A nanobody against a putative phosphoglycerate mutase

Our target is a putative phosphoglycerate mutase from Bacillales, possibly a single domain of the full protein.

Here is its sequence: MRIGLIRHGRTEWNALGKIQGQTDTPLNEEGVRQAHALANRLLAEGQQWDGVVSSDLMRASETARIIASTLGIPQLPSDARLRERYFGVIEGTTEAERLAKWGANWRSADCGQESDLELRTRALSFVEDAMERYPGQNLLAVTHGSLLAQLLKGLCEELEDKPIGNMAFSIFERDDNRWRPLLHNCTLHLDQIQAESSKL

And here is the starting binder, a nanobody of 114 residues: QVQLVETGGGLVQPGGSLRLSCTASGFISDFRDVTWYRQAPGKQRELVAVIFLKSGITNYTDSVRGRFTISRDNTKNMVYLQMNSLKPEDTAVYYCNVLGEDSWGQGTQVTVSS

Computed backbone of the complex, before any changes:
């Protein structure tokens, strides 16, 4: 079994530096182009993918719809365990607003946000169920930045903890009793968008 | 409903060790997961450790990582929480459960005297 892990395409709140959490924001026009860029890469590479699952938040489900449609594979039922970290009262704020309200230590303030273990645990419970529901299948999963960072740590502690960009693509393969990384945090498909634009 | 029973709590000095046990009315090997939570006086219940029984993946809250080990013994139908290098901050009632289950057992009291 292989699982391909994808952070959704860009949103206006990404562009504005606003924390989204579980606030249901849509893809922007760039985000749609980014989703098509990954979908076209996956089509050209010709690896067999059997379905696409996502968070039920629209930025993830729309990214999954574009990928599933382009590859001609099923969009599977969404799973709320793939939702972004709940950030509580800081959702919708910029860093300037957070600094003004909570100061430099705003990350340590009790804002009602999910812990790392809570986030990682629900993400791993999704993977555990996917192994049972879809034995021997290759799945794509569209999710969010903070959840994906925690899921990567849960699957492979040895991976370097780097920022995860929009449409970053990772692949894991189940090998006996472990998940083996085949690809980590790849955005090469976005370079093609820049190359295509520069030809004009 | 899943029914889980916790045992193995007690009074221990700082730096000491305890092993908590979790048993079920059915076979633990059939579960997706077994979790350990704790609740200190005046605090909300918090997730401490999880074991996923199909994958074998374990995860821990940062405050216990390297000190606590969750494991299973299918021959005894048990899940254990081995707690080493105990600190006063680890004083709580400890519960085992499965993810998403709203029913809780009696728990087992762990007291680390300081």
């Amino acid at each position: 079994m292989r699982i391909g892990l994808i952070r959704h395409g860009r949103t206006e709140w990404n562009a504005l530096g606003k924390i989204q959490g579980q606030t249901d924001t849509p893809l922007n026009e760039e985000g749609v182009r980014q989703a098509h860029a990954l979908a076209n890469r996956l089509l050209a590479e010709g690896q067999q993918w059997d379905g696409v699952v996502s968070s039920d938040l629209m930025r993830a489900s729309e990214t999954a719809r574009i990928i599933a449609s382009t590859l001609g594979i099923p969009q599977l039922p969404s799973d709320a365990r793939l939702r972004e970290r709940y950030f509580g009262v800081i959702e919708g704020t910029t860093e300037a607003e957070r600094l003004a309200k909570w100061g430099a230590n705003w990350r340590s303030a009790d804002c009602g946000q999910e812990s790392d273990l809570e986030l990682r645990t629900r993400a791993l419970s999704f993977v555990e169920d996917a192994m049972e529901r879809y034995p021997g299948q290759n799945l794509l999963a569209v999710t969010h930045g903070s959840l994906l960072a925690q899921l990567l740590k849960g699957l492979c502690e040895e991976l370097e903890d780097k920022p995860i960009g929009n449409m970053a693509f990772s692949i894991f393969e189940r090998d006996d009793n472990r998940w083996r990384p085949l690809l980590h945090n790849c955005t090469l498909h976005l370079d093609q968008i820049q190359a295509e634009s520069s030809k004009l | 409903q899943v029914q889980l029973v916790e045992t193995g709590g007690g009074l221990v000095q700082p730096g000491g060790s305890l092993r908590l046990s979790c048993t079920a009315s059915g076979f633990i090997s059939d579960f997706r997961d077994v979790t350990w939570y704790r609740q200190a006086p005046g605090k909300q219940r918090e997730l401490v450790a999880v074991i996923f029984l199909k994958s074998g993946i374990t995860n821990y809250t940062d405050s216990v990582r390297g000190r606590f080990t969750i494991s299973r013994d299918n021959t005894k139908n048990m899940v254990y929480l081995q707690m080493n290098s105990l600190k006063p901050e680890d004083t709580a009632v400890y519960y085992c459960n499965v993810l998403g289950e709203d029913s809780w057992g009696q728990g087992t009291q762990v007291t680390v005297s300081s």

The site is largely a helical surface running from the target's Leu117 to Glu132, with Arg174 on a strand and Glu157 in a loop. Residues are numbered sequentially along each chain, without an antibody numbering scheme. Nothing here is measured: the structures are predicted, and every effect on binding is a judgment from how a model rates the interface. Each variant is built on the best design so far, the incumbent, and compared with it.

1. We begin with Phe52→Leu in the binder's CDR2 and Leu99→Asn in CDR3. Phe52 lies against the target's Thr121, Leu124, Ser125 and Glu128, while Leu99 rests on Thr121. The result is a large predicted loss, and the starting design stays. The model cannot place this variant with confidence, so we have no new contacts to read. Both mutations reduce the nonpolar surface around Thr121, which may be the cost.

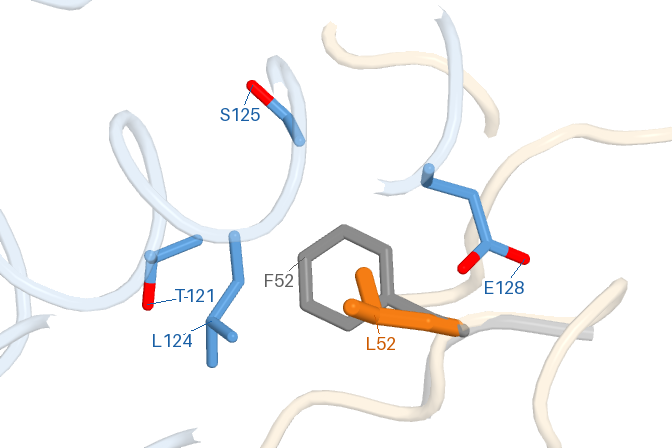
Phe52→Leu beside the target's Thr121, Leu124, Ser125 and Glu128, with the old side chain gray, the new one orange and target residues blue. The close-ups each come from a single predicted structure, whose polar contacts are dashed; the text follows the consensus of the predictions, so the two can differ.

2. Now take Phe52→Arg with Leu99→Gln, again replacing the ring that spans four target residues and the leucine on Thr121. A large predicted loss rules the pair out, and no reliable pose emerges. Charged and polar groups are costly to strip of water, so they are probably poor substitutes where hydrocarbon lay against the helix.

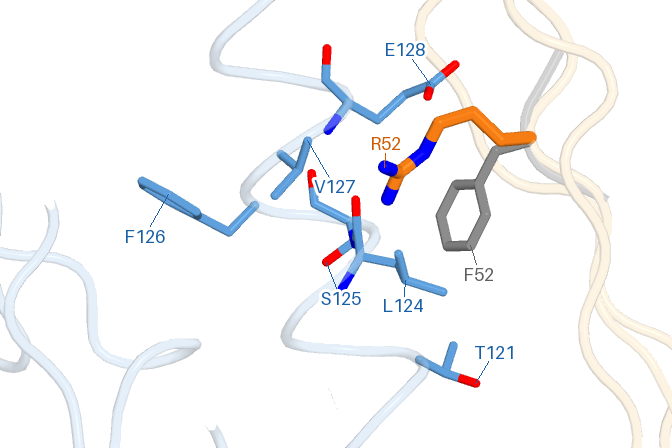
Phe52→Arg, with the target's helix from Thr121 to Glu128.

3. This variant combines Ser55→Gly in CDR2 with Leu99→Lys. Ser55 hydrogen-bonds to the target's Glu128 and also makes backbone hydrogen bonds with Glu128 and Arg174; Leu99 touches Thr121. The predicted loss is large, and the incumbent holds. With the binding mode uncertain, we can only infer a cause: glycine gives up the hydroxyl and may loosen the loop, while lysine puts a charge at a packing position.

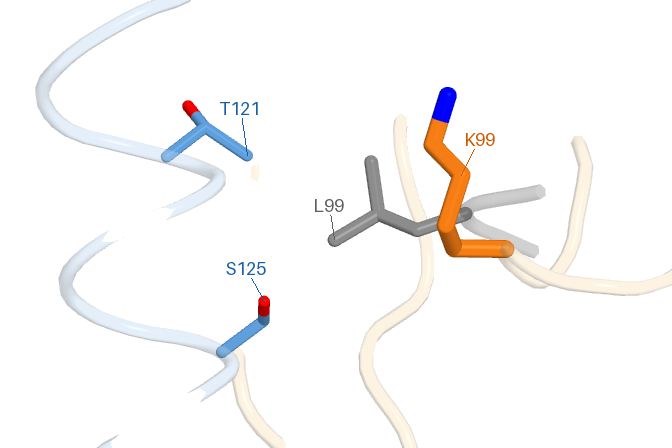
Leu99→Lys, near the target's Thr121 and Ser125.

4. Next come Asp30→Ser in CDR1 and Lys54→Leu in CDR2. Asp30 has no consistent contact with the target, whereas Lys54 leans on the target's Glu128 and forms a backbone hydrogen bond with it. We get a predicted gain, and both mutations pass into the new incumbent. Leu54 keeps those interactions and extends its packing to the target's Met131 and Glu132, and the binder's Leu53 gains a backbone hydrogen bond to Glu128. Ser30 stays out of steady contact. Leucine's fit against methionine is an appealing explanation, although removing the charge at position 30 could also contribute.

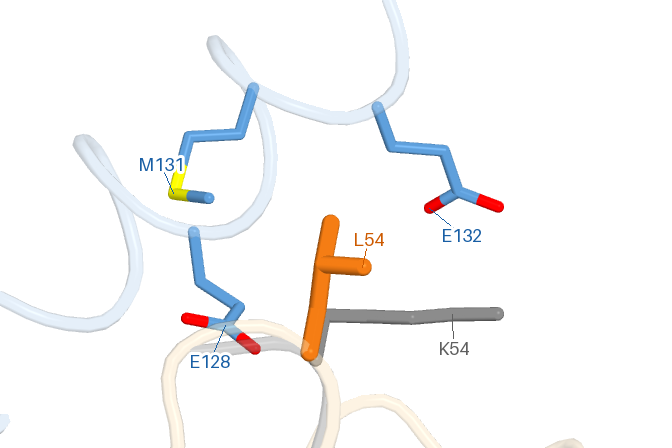
Lys54→Leu, with the target's Glu128, Met131 and Glu132.

5. Consider Arg32→Gly in CDR1 together with Ser55→Asp. In the incumbent, Arg32 forms a salt bridge with the target's Asp129, hydrogen-bonds to Ser125 and lies along Glu128, close to the like charge of Arg81. Ser55 bonds to Glu128 and Arg174 and now touches Met131 too. This brings a large predicted loss, without a trustworthy pose, and neither mutation is kept. Plausibly, the binder suffers from shedding a positive charge and adding a negative one beside an acidic stretch of helix.

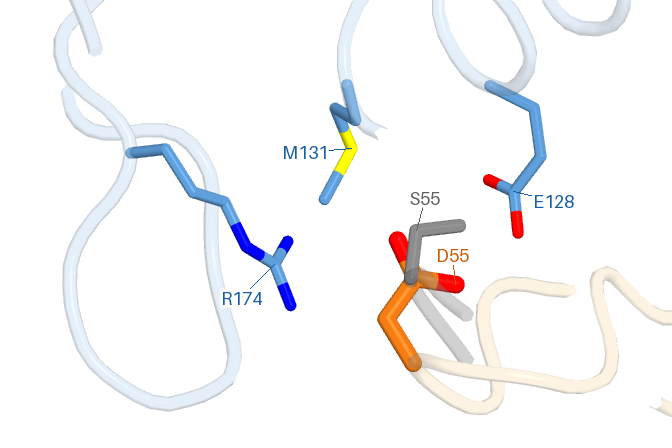
Ser55→Asp, among the target's Glu128, Met131 and Arg174.

6. Here the mutations are Arg32→Ser and, in CDR2, Val50→Ala. The arginine pairs with the target's Asp129 and contacts Ser125 and Glu128; the valine sits on Thr121. The incumbent survives, since the variant shows a large predicted loss and no dependable placement. Serine cannot make a salt bridge, and alanine may leave a gap over Thr121. Either could account for it.

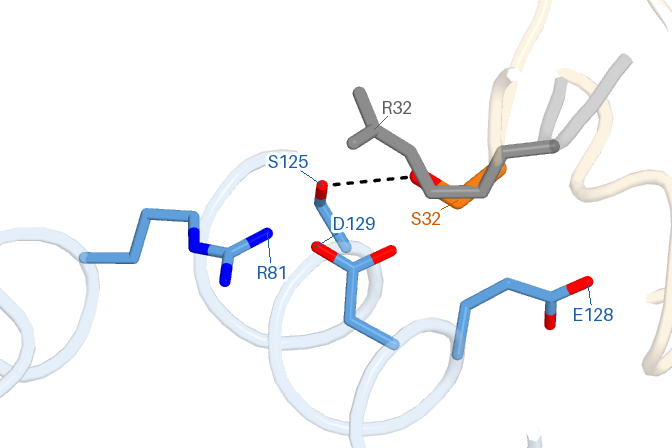
Arg32→Ser, with the target's Arg81, Ser125, Glu128 and Asp129.

7. We turn to Arg32→Tyr and Phe52→Asn, which alter the partner of the target's Asp129 and the ring covering Thr121 and Leu124. The model returns a large predicted loss and cannot settle on a complex, so we discard both. Tyrosine offers bulk without charge, and asparagine is small and polar. The variant probably sacrifices an ion pair and a packing surface at once.

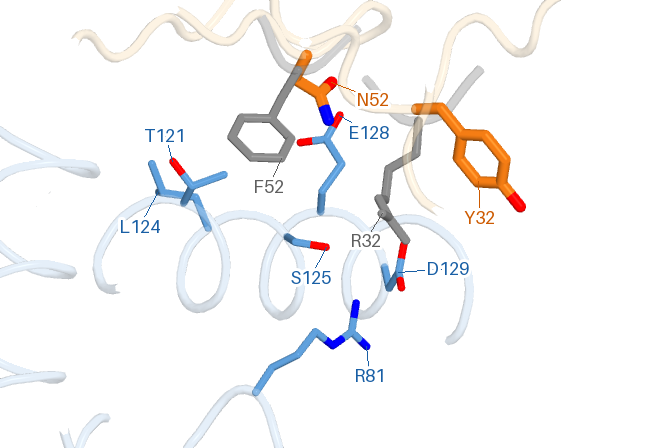
Arg32→Tyr and Phe52→Asn, with target residues including Arg81, Thr121, Leu124, Glu128 and Asp129.

8. Phe52→Arg now appears alongside Ser55→Asp. The old residues supply packing from the target's Thr121 to Glu128, and hydrogen bonds to Glu128 and Arg174. A large predicted loss leaves the incumbent in place. On paper, arginine might pair with Glu128 and aspartate with Arg174, but no convincing pose supports that. Complementary charges nearby seem insufficient to replace a close fit.

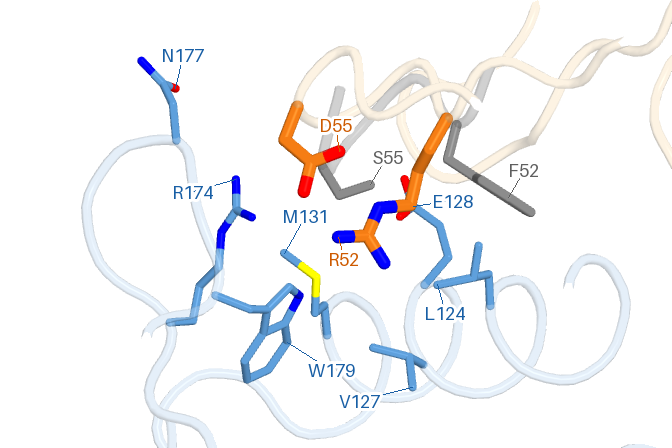
Phe52→Arg and Ser55→Asp, with target residues including Leu124, Glu128, Met131, Arg174 and Trp179.

9. Our next pair is Arg32→Lys and, in CDR2, Leu53→Ser. Arg32 contacts the target's Ser125, Glu128 and Asp129 while sitting near Arg81, and Leu53 offers a backbone hydrogen bond to Glu128. The outcome is a predicted gain, so this variant becomes the incumbent. Lys32 exchanges all of the arginine's contacts for a salt bridge with the target's Glu132, and Ser53 retains the backbone bond. Keeping a positive charge while escaping Arg81 may help, as may replacing a leucine that did no evident packing on the target. The binder's Asp33, however, now lies near the like-charged Glu128, so the contacts explain the gain only in part.

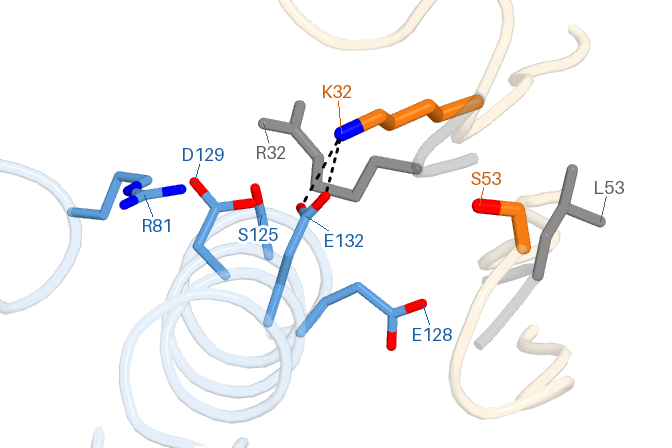
Arg32→Lys and Leu53→Ser, with the target's Arg81, Ser125, Glu128, Asp129 and Glu132.

10. Two neighbors change in Leu54→Arg and Ser55→His. The leucine covers the target's Glu128, Met131 and Glu132, and the serine bonds to Glu128 and Arg174 beside Met131. Together they give a large predicted loss and are dropped. The pose is unresolved, but histidine may be too bulky for serine's place, and arginine may undo the nonpolar contact with Met131.

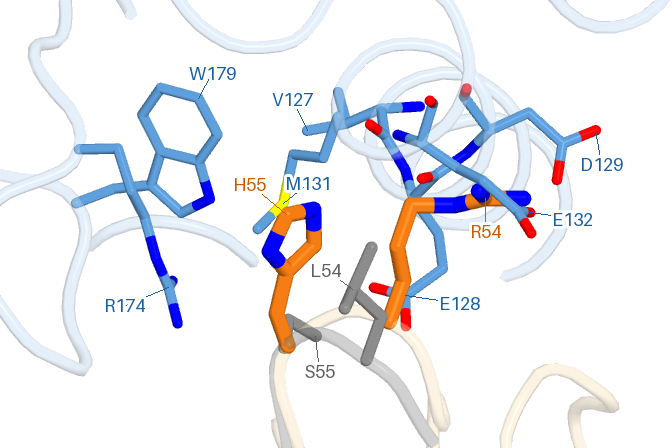
Leu54→Arg and Ser55→His, with target residues including Glu128, Met131, Glu132, Arg174 and Trp179.

11. With Phe52→Trp and Leu54→Ile, we alter the ring over the target's Thr121 and Leu124 and the leucine against Met131. The verdict is a large predicted loss, and the incumbent is unchanged. Both replacements are hydrophobic, yet the model finds no secure arrangement. Shape may therefore matter: tryptophan is larger than phenylalanine, and isoleucine branches closer to the backbone than leucine.

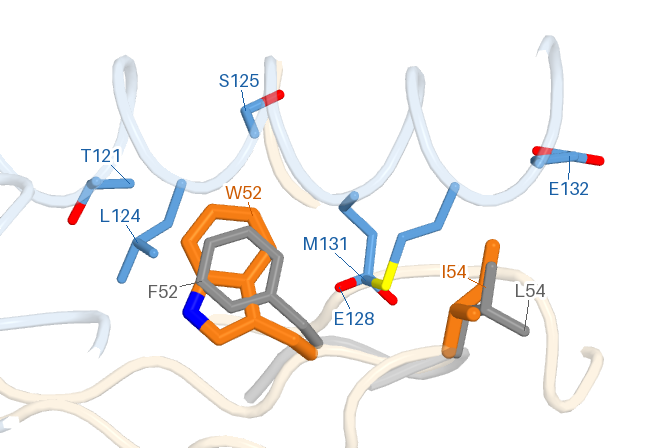
Phe52→Trp and Leu54→Ile, along the target's helix from Thr121 to Glu132.

12. Now we try Phe52→Pro and Ser55→Pro, replacing the broad contact with the target's helix and the serine bonded to Glu128 and Arg174. We see a large predicted loss, with no credible pose, and keep the incumbent. Proline restricts the backbone and has no amide hydrogen to donate. Two of them could well distort a loop that relies on backbone hydrogen bonds.

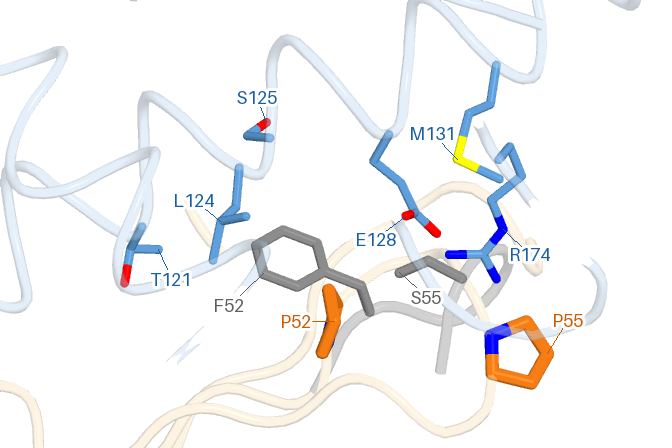
Phe52→Pro and Ser55→Pro, with the target's Thr121, Leu124, Ser125, Glu128, Met131 and Arg174.

13. This time Phe52→Trp accompanies Leu54→Ala. Between them, the old side chains cover the target's helix from Thr121 to Glu132. The pair is set aside after a large predicted loss and an uncertain placement. Tryptophan is shared with variant 11, which casts suspicion on the larger ring, although alanine would also forfeit much of leucine's reach toward Met131.

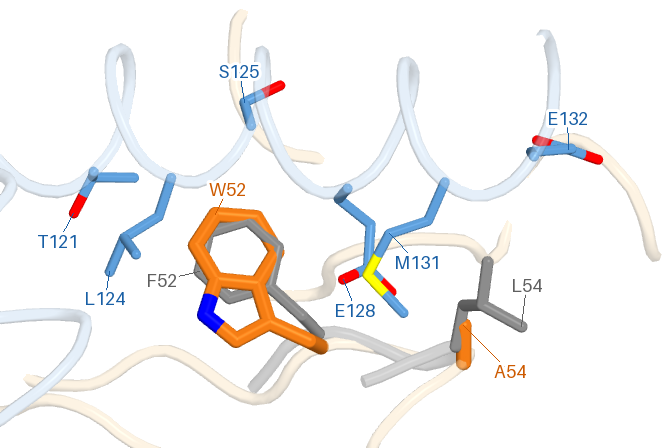
Phe52→Trp and Leu54→Ala, with the target's Thr121, Leu124, Ser125, Glu128, Met131 and Glu132.

14. Take Phe52→Ile and Ser53→Asp. Both old residues meet the target's Glu128, the serine through a backbone hydrogen bond and the phenylalanine as part of its broad footprint. A large predicted loss follows, and the incumbent stands. There is no firm pose to inspect, but isoleucine lacks the ring's flat face, and aspartate may be repelled by Glu128.

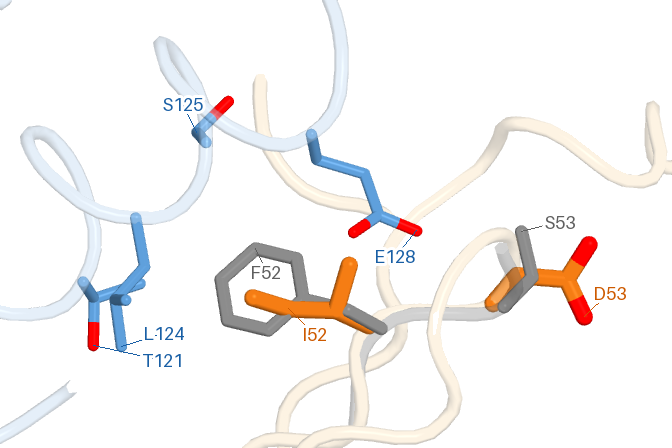
Phe52→Ile and Ser53→Asp, with the target's Thr121, Leu124, Ser125 and Glu128.

15. We move to Asn59→Gln in CDR2 and Leu99→Ile in CDR3. Asn59 hydrogen-bonds to the target's Arg120 and rests against it, while Leu99 lies on Thr121. This yields a predicted gain, and both mutations are carried forward. Gln59 preserves the Arg120 interactions and also reaches the target's Leu124, whereas Ile99 only grazes Thr121 and Ser125. Glutamine's extra methylene plausibly adds packing while keeping the amide, though we cannot separate its effect from isoleucine's.

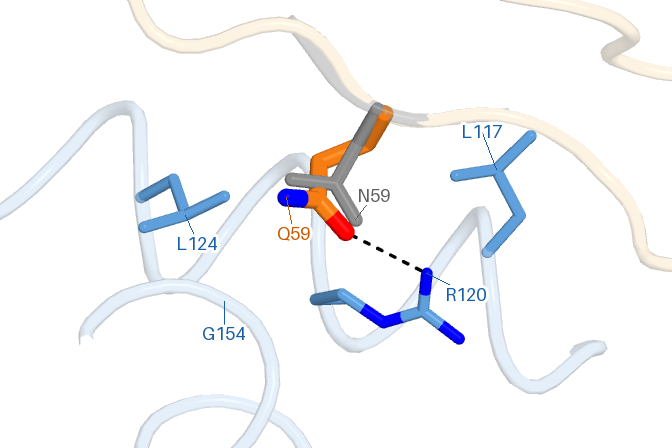
Asn59→Gln, with the target's Leu117, Arg120, Leu124 and Gly154.

Variant 15 is the overall best, with a confidently modelled interface and a large predicted gain over the start. It carries Asp30→Ser, Arg32→Lys, Leu53→Ser, Lys54→Leu, Asn59→Gln and Leu99→Ile.

Its sequence is: QVQLVETGGGLVQPGGSLRLSCTASGFISSFKDVTWYRQAPGKQRELVAVIFSLSGITQYTDSVRGRFTISRDNTKNMVYLQMNSLKPEDTAVYYCNVIGEDSWGQGTQVTVSS

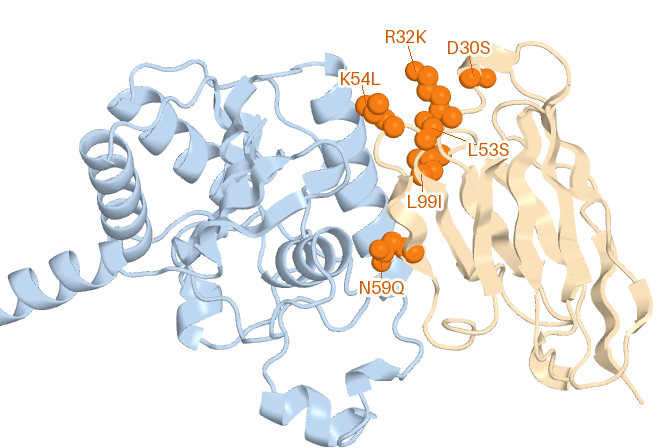
The final complex, with the target pale blue, the binder pale orange and side chains that differ from the start as orange spheres.

So what does this target want? Mutations always came in pairs, so our conclusions about single positions are inferences. The predictions favor a binder whose CDR2 lies closely along the helix. Phe52 covers the target's Thr121, Leu124, Ser125 and Glu128, flanked by nonpolar side chains at binder positions 47, 50 and 57. The backbone of binder residues 53 to 55 bonds to the target's Glu128, with leucine at 54 reaching Met131 and a small serine at 55 also engaging Arg174.

Around that core, the predictions favor a positive charge at binder position 32, with lysine facing the target's Glu132, and glutamine at 59 against Arg120 and Leu124. The framework's Arg65 adds a salt bridge to the target's Glu157. Position 99 appears to suit an aliphatic residue, although its contact is light.

They argue against replacing the binder's Phe52 or Ser55, since every variant that does so suffers a large predicted loss. They also counsel against removing the charge at 32, adding acids at 53 or 55 beside the target's Glu128, or putting prolines into this loop.